# Designing a minibinder against an Actinomycetota hydrolase

The target, a hydrolase from Actinomycetota: MAYLIIHGAEGSGPEHWQTWIAGRLRERGLEVSYPELPDADAPRLDRWLAALHDELERLPAAETTVLCHSIGSLLWLHHDGVEVARALLVAPPQPDVEVPPAVGFRPAPRGRSAARETRFVCSTDDPWCPPETSRSMAEALGAPIDWIEHGGHINTDAGFGPWPTLEAWCLVEAERLQG

The starting design, a 72-residue minibinder: MTKAELKSLFVDAMRNNILVAASKIRAIRENNPSDDLDELDEGDREIYEEVADDYKATQKGLRKLRKELFGQ

Structure prediction before any mutation:
Amino acid sequence: MAYLIIHGAEGSGPEHWQTWIAGRLRERGLEVSYPELPDADAPRLDRWLAALHDELERLPAAETTVLCHSIGSLLWLHHDGVEVARALLVAPPQPDVEVPPAVGFRPAPRGRSAARETRFVCSTDDPWCPPETSRSMAEALGAPIDWIEHGGHINTDAGFGPWPTLEAWCLVEAERLQG
Amino acid sequence: MTKAELKSLFVDAMRNNILVAASKIRAIRENNPSDDLDELDEGDREIYEEVADDYKATQKGLRKLRKELFGQ
């Protein structure tokens, strides 16, 4: 089982849950790819798709779980290539957002995720995406959502560093995520 | 005002800043012959960059103030 971690704009700092989970999975001897995507403070879709493609070529894609945050989740929705085992889409911005950095990723396609299983984790008060829009994105895929009440953007500022239910879900020891 | 209510106001402020900036950027795009931001003339590009910079500075300021007030 391999893991691919796709950060959002500006990258994920040392206290971010993505950095935490990378460390936890590596400590268990699991294969983890956590690429630093190009120009993360001004991301470009074409450059990020190329980087995603390169990483998936190096991984056993059919046995890979992809963990995406924010714009990284929108990037995944644009991916029209090799299918992975699982995709976790955490706090996607609304797909038609007009501001940088997300504007370069609009409109994110709806209704397809190149994974055998897709799951959303969304916050009830994400400033980047109203909950009805999050629900609509998941419904278009027939994918379940785990809701975090008052989770903000599910980032370091919202208190998401260590995240035990994420680790349990990654290890297939839990079916759901909690905040 | 409770701590929870104050935190909710920060979320609302961040959301409103996003919406205002998005409206301004959409207006620039809709007033051009091309929907391509890379094809904006010099004047419109300068306005777009100012809107984007103001939006980013405001988001950063809100995050900094929240961290100073709540340690997060």

The site was largely made of target loops. Binder helix 1 ran from target D125, P127 and W128 to E98 and V99, while helix 2 met target V99 and P100. All structures and binding effects described here were computed, not measured.

## 1. A22P, I25R and Q72P

A22P, I25R and Q72P gave a much poorer predicted binder than the start, with no reliable placement on the target. A22 had rested against target E98 and I25 against V99, while Q72 only grazed D157. Proline inside helix 1 may have disturbed its backbone, and arginine put a charge at a hydrophobic contact.

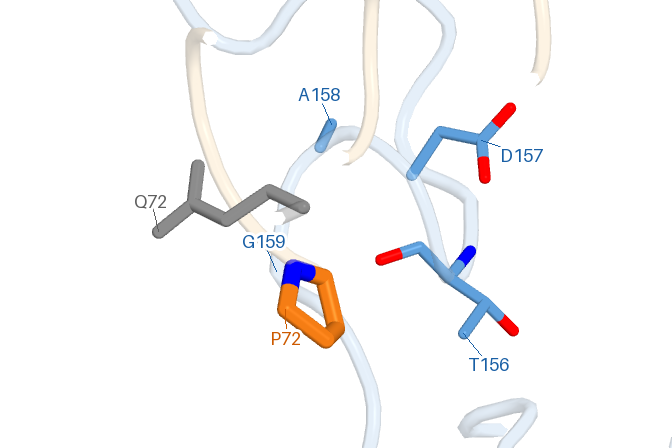
Q72P overlaid on the earlier pose near target T156 to G159, with the old side chain gray, the new one orange and target residues blue. The close-ups each come from a single predicted structure, whose polar contacts are dashed; only those that persist from model to model count as bonds in the text.

## 2. R15F and R29W

With R15F and R29W, the design was a far poorer predicted binder and could not be positioned with confidence. R15 had hydrogen-bonded to target Q94 and the P127 backbone, and R29 had formed a salt bridge with target E98. The aromatic replacements lacked arginine's charge and most of its hydrogen-bonding capacity.

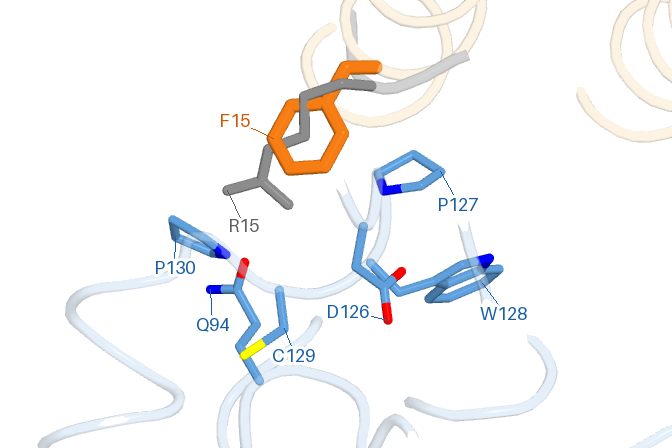
R15F overlaid on the earlier pose near target Q94, P127 and P130.

## 3. A21S and Y55F

A21S and Y55F produced a better predicted binder, which became the current lead. S21, like the alanine, only brushed target V99. F55 gave up tyrosine's hydrogen bond to the target P100 backbone but kept touching V99 and P100 and reached W128, a nonpolar setting that plausibly suited a plain ring.

Elsewhere, binder R26 gained a salt bridge with target E98 and binder R66 met D157, while binder A22 lost touch with E98. Neither edit was tested alone.

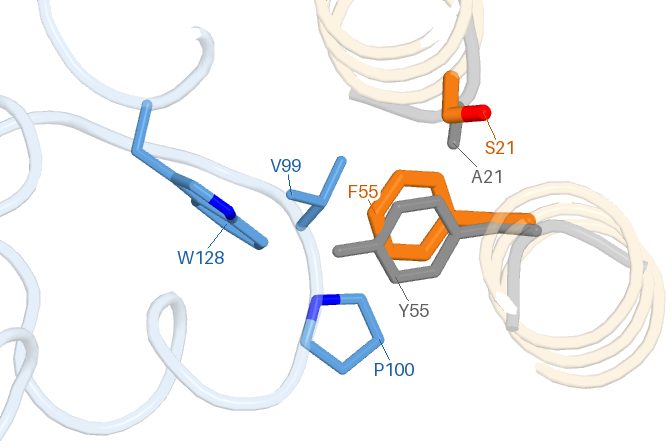
Y55F and A21S with target V99, P100 and W128.

## 4. V11R, I25H and D35R

A much poorer predicted binder than the current lead came from V11R, I25H and D35R, and its pose was uncertain. V11 had lain against target D125 and P127, and I25 against E98 and V99. D35 had formed a salt bridge with target R106, so arginine there may have turned attraction into repulsion.

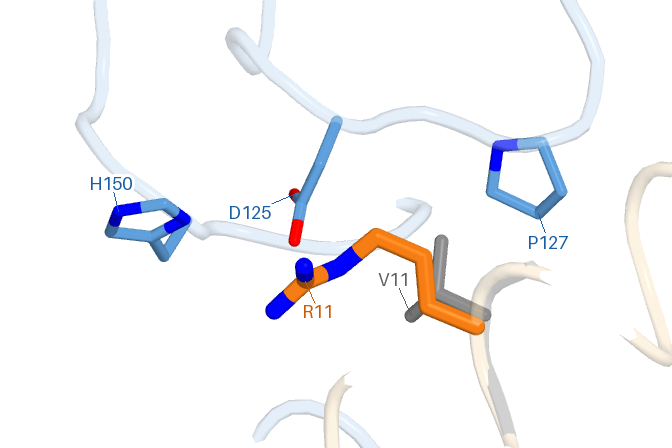
V11R overlaid on the earlier pose near target D125, P127 and H150.

## 5. V11I, M14E and I25V

V11I, M14E and I25V made a better predicted binder, and all were carried forward in the new lead. I11 kept target P127 but left D125. E14 retained methionine's contact with P127 and added a hydrogen bond to target W128, whose ring NH can donate to a carboxylate. The shorter V25 stayed against target E98 and exchanged V99 for P100.

Binder A22 regained target E98, binder Y48 met P100, and binder D38 formed a salt bridge with R44. Binder R15 lost its bond to target Q94, and binder K56 left P100. The new hydrogen bond and closer fit may both have helped.

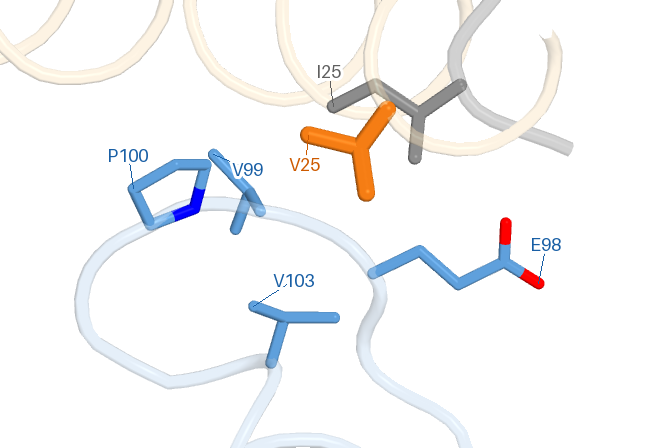
I25V with target E98, V99, P100 and V103.

## 6. V20T and D36M

The design carrying V20T and D36M was a far poorer predicted binder, without a dependable pose. Neither original residue had touched the target consistently, so the contacts did not explain the result.

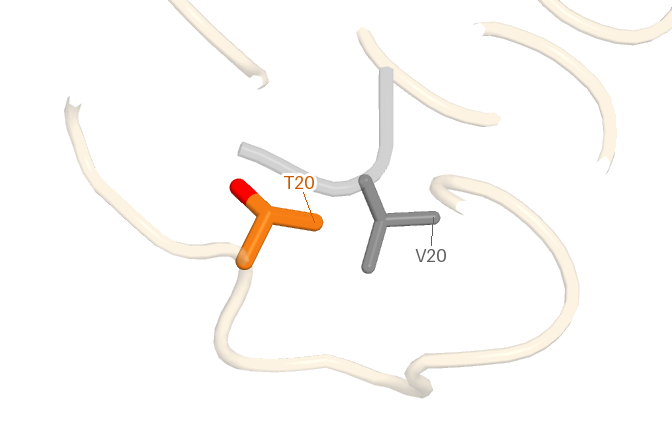
V20T overlaid on the earlier pose, with no target residue near enough to draw.

## 7. E14R, V25F and R29Q

E14R, V25F and R29Q yielded a much poorer predicted binder with no trustworthy placement. Arginine could not accept the hydrogen bond E14 had received from target W128, and glutamine lacked R29's charge for target E98. Phenylalanine may also have crowded V25's spot against target E98 and P100.

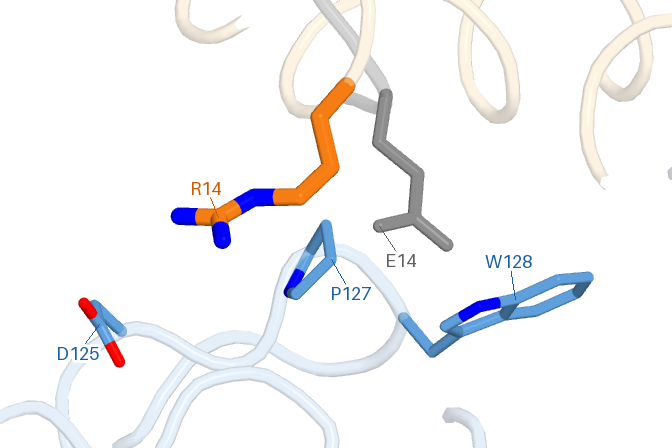
E14R overlaid on the earlier pose near target D125, P127 and W128.

## 8. N16A, E50K and K56R

After N16A, E50K and K56R, the design was about as good a predicted binder as the current lead, which stayed in place. Positions 16 and 50 made no lasting target contact before or after. R56 replaced lysine's salt bridge to target D41 with a hydrogen bond to its backbone, apparently a tolerable exchange.

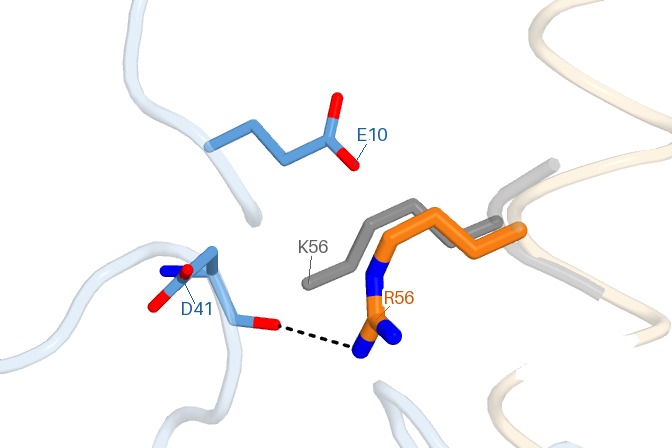
K56R with target E10 and D41.

## 9. A22D and Y48A

Combining A22D with Y48A gave a far poorer predicted binder whose position was unresolved. Aspartate put a negative charge where A22 had touched the acidic target E98. Alanine removed the ring that had covered target P100 and V103. Either could have been costly.

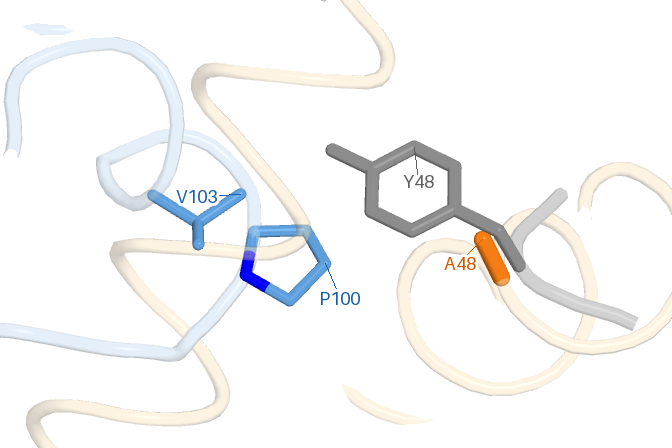
Y48A overlaid on the earlier pose near target P100 and V103.

## 10. S21K and A22V

S21K with A22V was a much poorer predicted binder, and no convincing pose emerged. S21 had skimmed target E98 and V99, and A22 had sat against E98. Both replacements were larger, suggesting limited room beside this target loop.

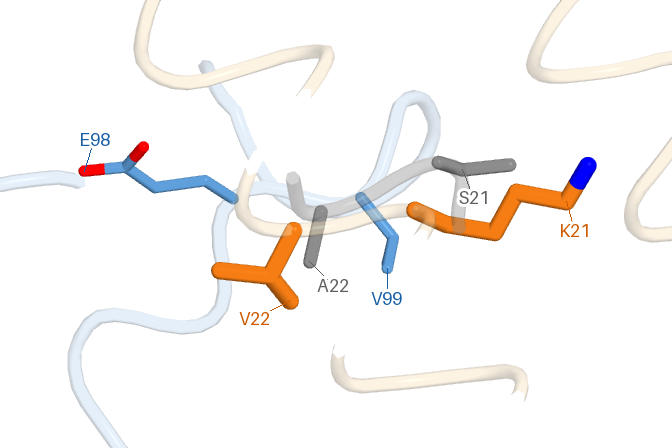
A22V and S21K with target E98 and V99.

## 11. A22N and R29D

A22N and R29D resulted in a poorer predicted binder, and the pose shifted. N22 stayed against target E98 and hydrogen-bonded to its backbone. D29 lost the salt bridge to E98 and found no steady partner, although the edit removed a positive charge near target R106.

Binder R15 regained target Q94 and binder R26 bonded to D96, but binder V25 and Y48 left P100 and binder D38 lost R44. The new polar contacts apparently did not repay the losses.

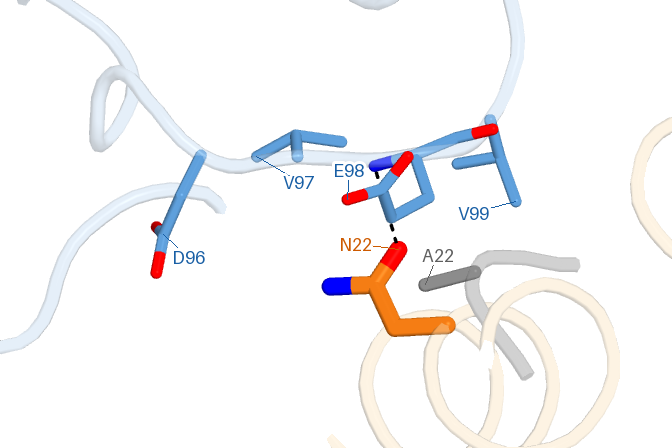
A22N with target D96, V97, E98 and V99.

## 12. L37A and R66Y

The edits L37A and R66Y left a far poorer predicted binder. A37 no longer reached target V103 as leucine had. Y66 only grazed target D157, where arginine had made a salt bridge. Binder Y48 and V51 also lost contact with target P100, and binder R26 lost its packing against E98, suggesting a wider loosening.

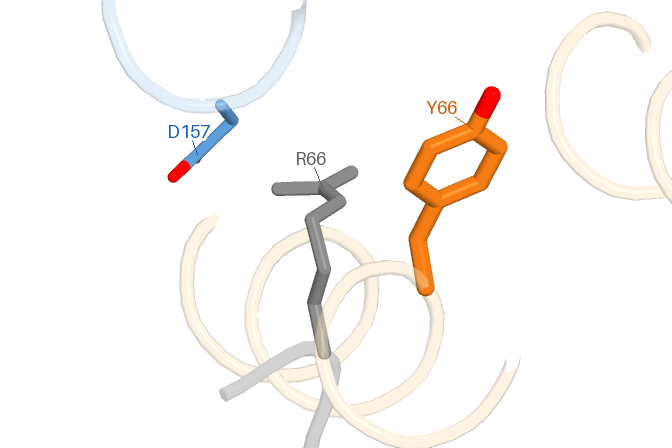
R66Y with target D157.

## 13. E14V, R29D and R63N

A much poorer predicted binder, with no credible pose, followed from E14V, R29D and R63N. E14 had hydrogen-bonded to target W128, while R29 and R63 had formed salt bridges with target E98 and D157. None of the replacements could reproduce those interactions, a likely cause.

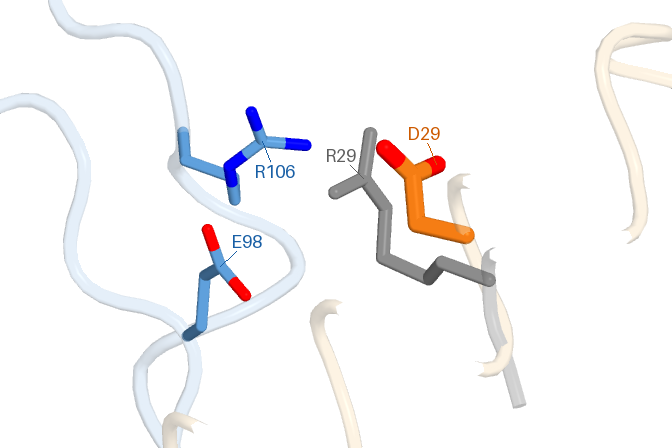
R29D overlaid on the earlier pose near target E98 and R106.

## 14. R26K, Y48H and R63Y

R26K, Y48H and R63Y together were a far poorer predicted binder. K26 kept the charge but not the hold on target E98, perhaps lacking arginine's broad bonding group. H48 touched target P100 but lost V103, and Y63 lay against target D157 without a salt bridge. Binder R15 gained contacts with target Q94 and P130, which evidently did not compensate.

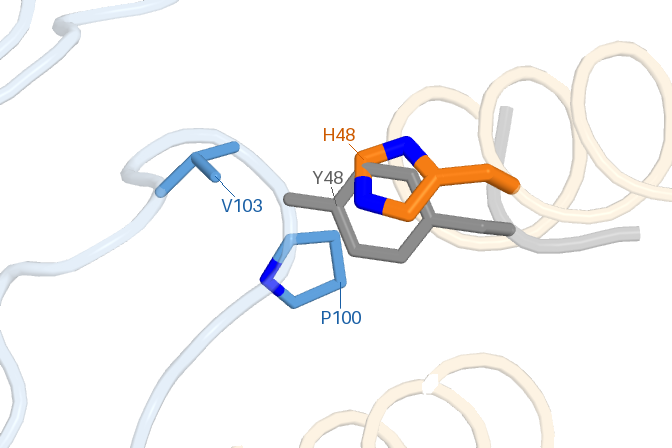
Y48H with target P100 and V103.

## 15. Y48W, R63K and R66L

With Y48W, R63K and R66L came a much poorer predicted binder and a shifted pose. W48 lost target P100 and V103, neither K63 nor L66 held target D157, and binder F55 left target V99. A bigger ring and a retained positive charge did not preserve the contacts in this combination.

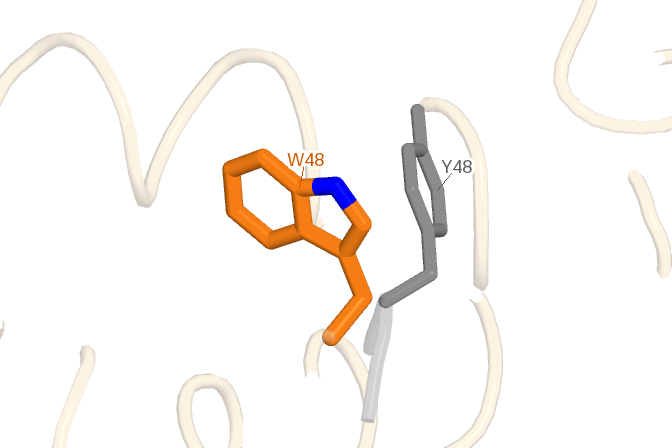
Y48W with the old binder overlaid on the new pose and no target residue near enough to draw.

## 16. R15L, R29F and D35Q

R15L, R29F and D35Q made a far poorer predicted binder that could not be placed reliably. In the current lead, R15 had hydrogen-bonded to the target D125 backbone and lain against P127, and R29 had paired with target E98. Nonpolar side chains could supply neither bond. D35 had only brushed target R106, so its edit may have mattered less.

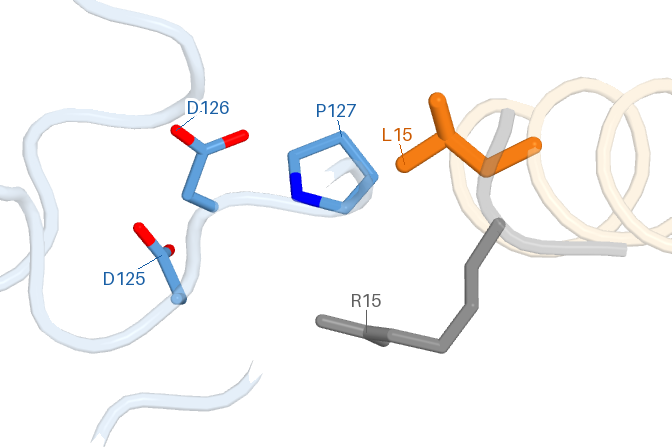
R15L overlaid on the earlier pose near target D125, D126 and P127.

## 17. V25I and F55Y

Restoring two starting residues through V25I and F55Y gave a much poorer predicted binder than the current lead. I25 touched target E98 and P100, as valine had. Y55 kept target P101 and W128 but lost V99, while binder R29 came against the like-charged target R106. The added methyl and hydroxyl may have spoiled a close fit, though these modest contact changes hardly explained so large a drop.

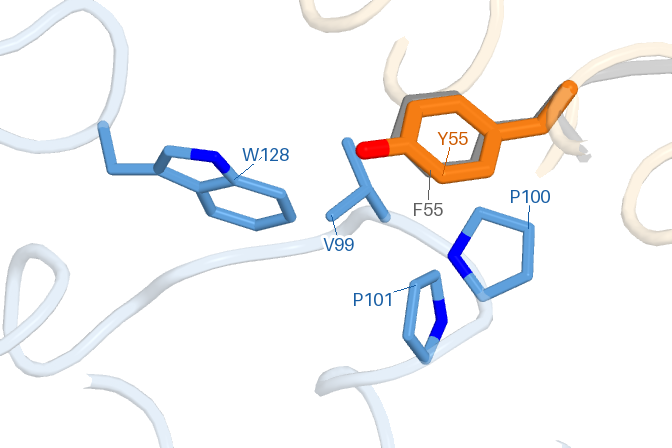
F55Y with target V99, P100, P101 and W128.

## 18. I18L and R66V

The design with I18L and R66V was a far poorer predicted binder, its pose undetermined. I18 had nestled against target P127 and W128, where leucine's different branching may have fitted less well. Valine could not replace R66's salt bridge with target D157.

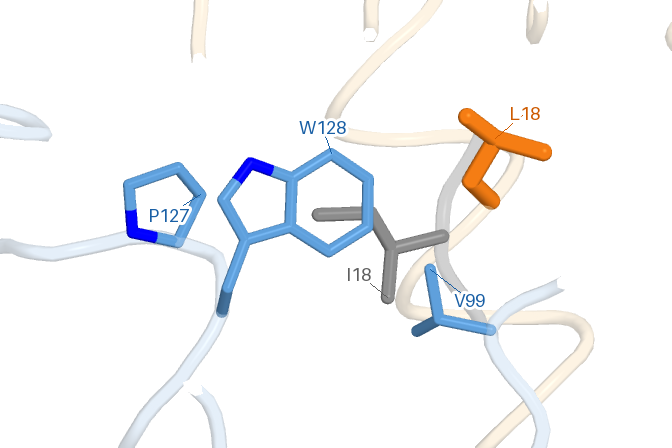
I18L overlaid on the earlier pose near target V99, P127 and W128.

## The best design and what the target favors

Design 5 was the best overall, a far better predicted binder than the start, with a confidently modelled interface. It carried V11I, M14E, A21S, I25V and Y55F.

Its sequence: MTKAELKSLFIDAERNNILVSASKVRAIRENNPSDDLDELDEGDREIYEEVADDFKATQKGLRKLRKELFGQ

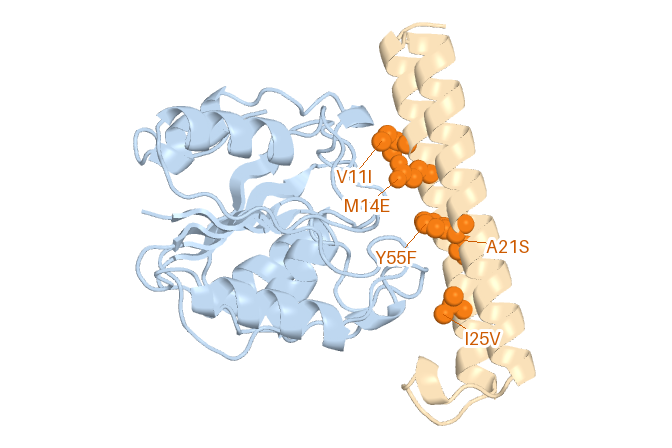
The final complex, with the target pale blue, the binder pale orange and side chains differing from the start as orange spheres.

Because edits always came in groups, preferences at single positions remain inferences. The predictions favored close nonpolar contact at the centre of the site: binder I11 against target P127, I18 against P127 and W128, and F55 against V99, P101 and W128. Binder V25, Y48, V51 and A52 surrounded target P100, with Y48 and L37 covering V103.

Around this, they favored matched polar partners. Binder E14 hydrogen-bonded to target W128, and binder R15 to the D125 backbone. Binder arginines at 26 and 29 paired with target E98, and those at 63 and 66 with D157. Binder D38 paired with target R44, and binder K56 with D41.

The predictions argued against enlarging binder positions 22 and 25 beyond alanine and valine, replacing Y48, or giving up these interface arginines, even for lysine where that was tried. Binder positions 16, 50 and 56 tolerated the edits tested, but a lack of target contact did not guarantee tolerance, as the design with V20T and D36M showed.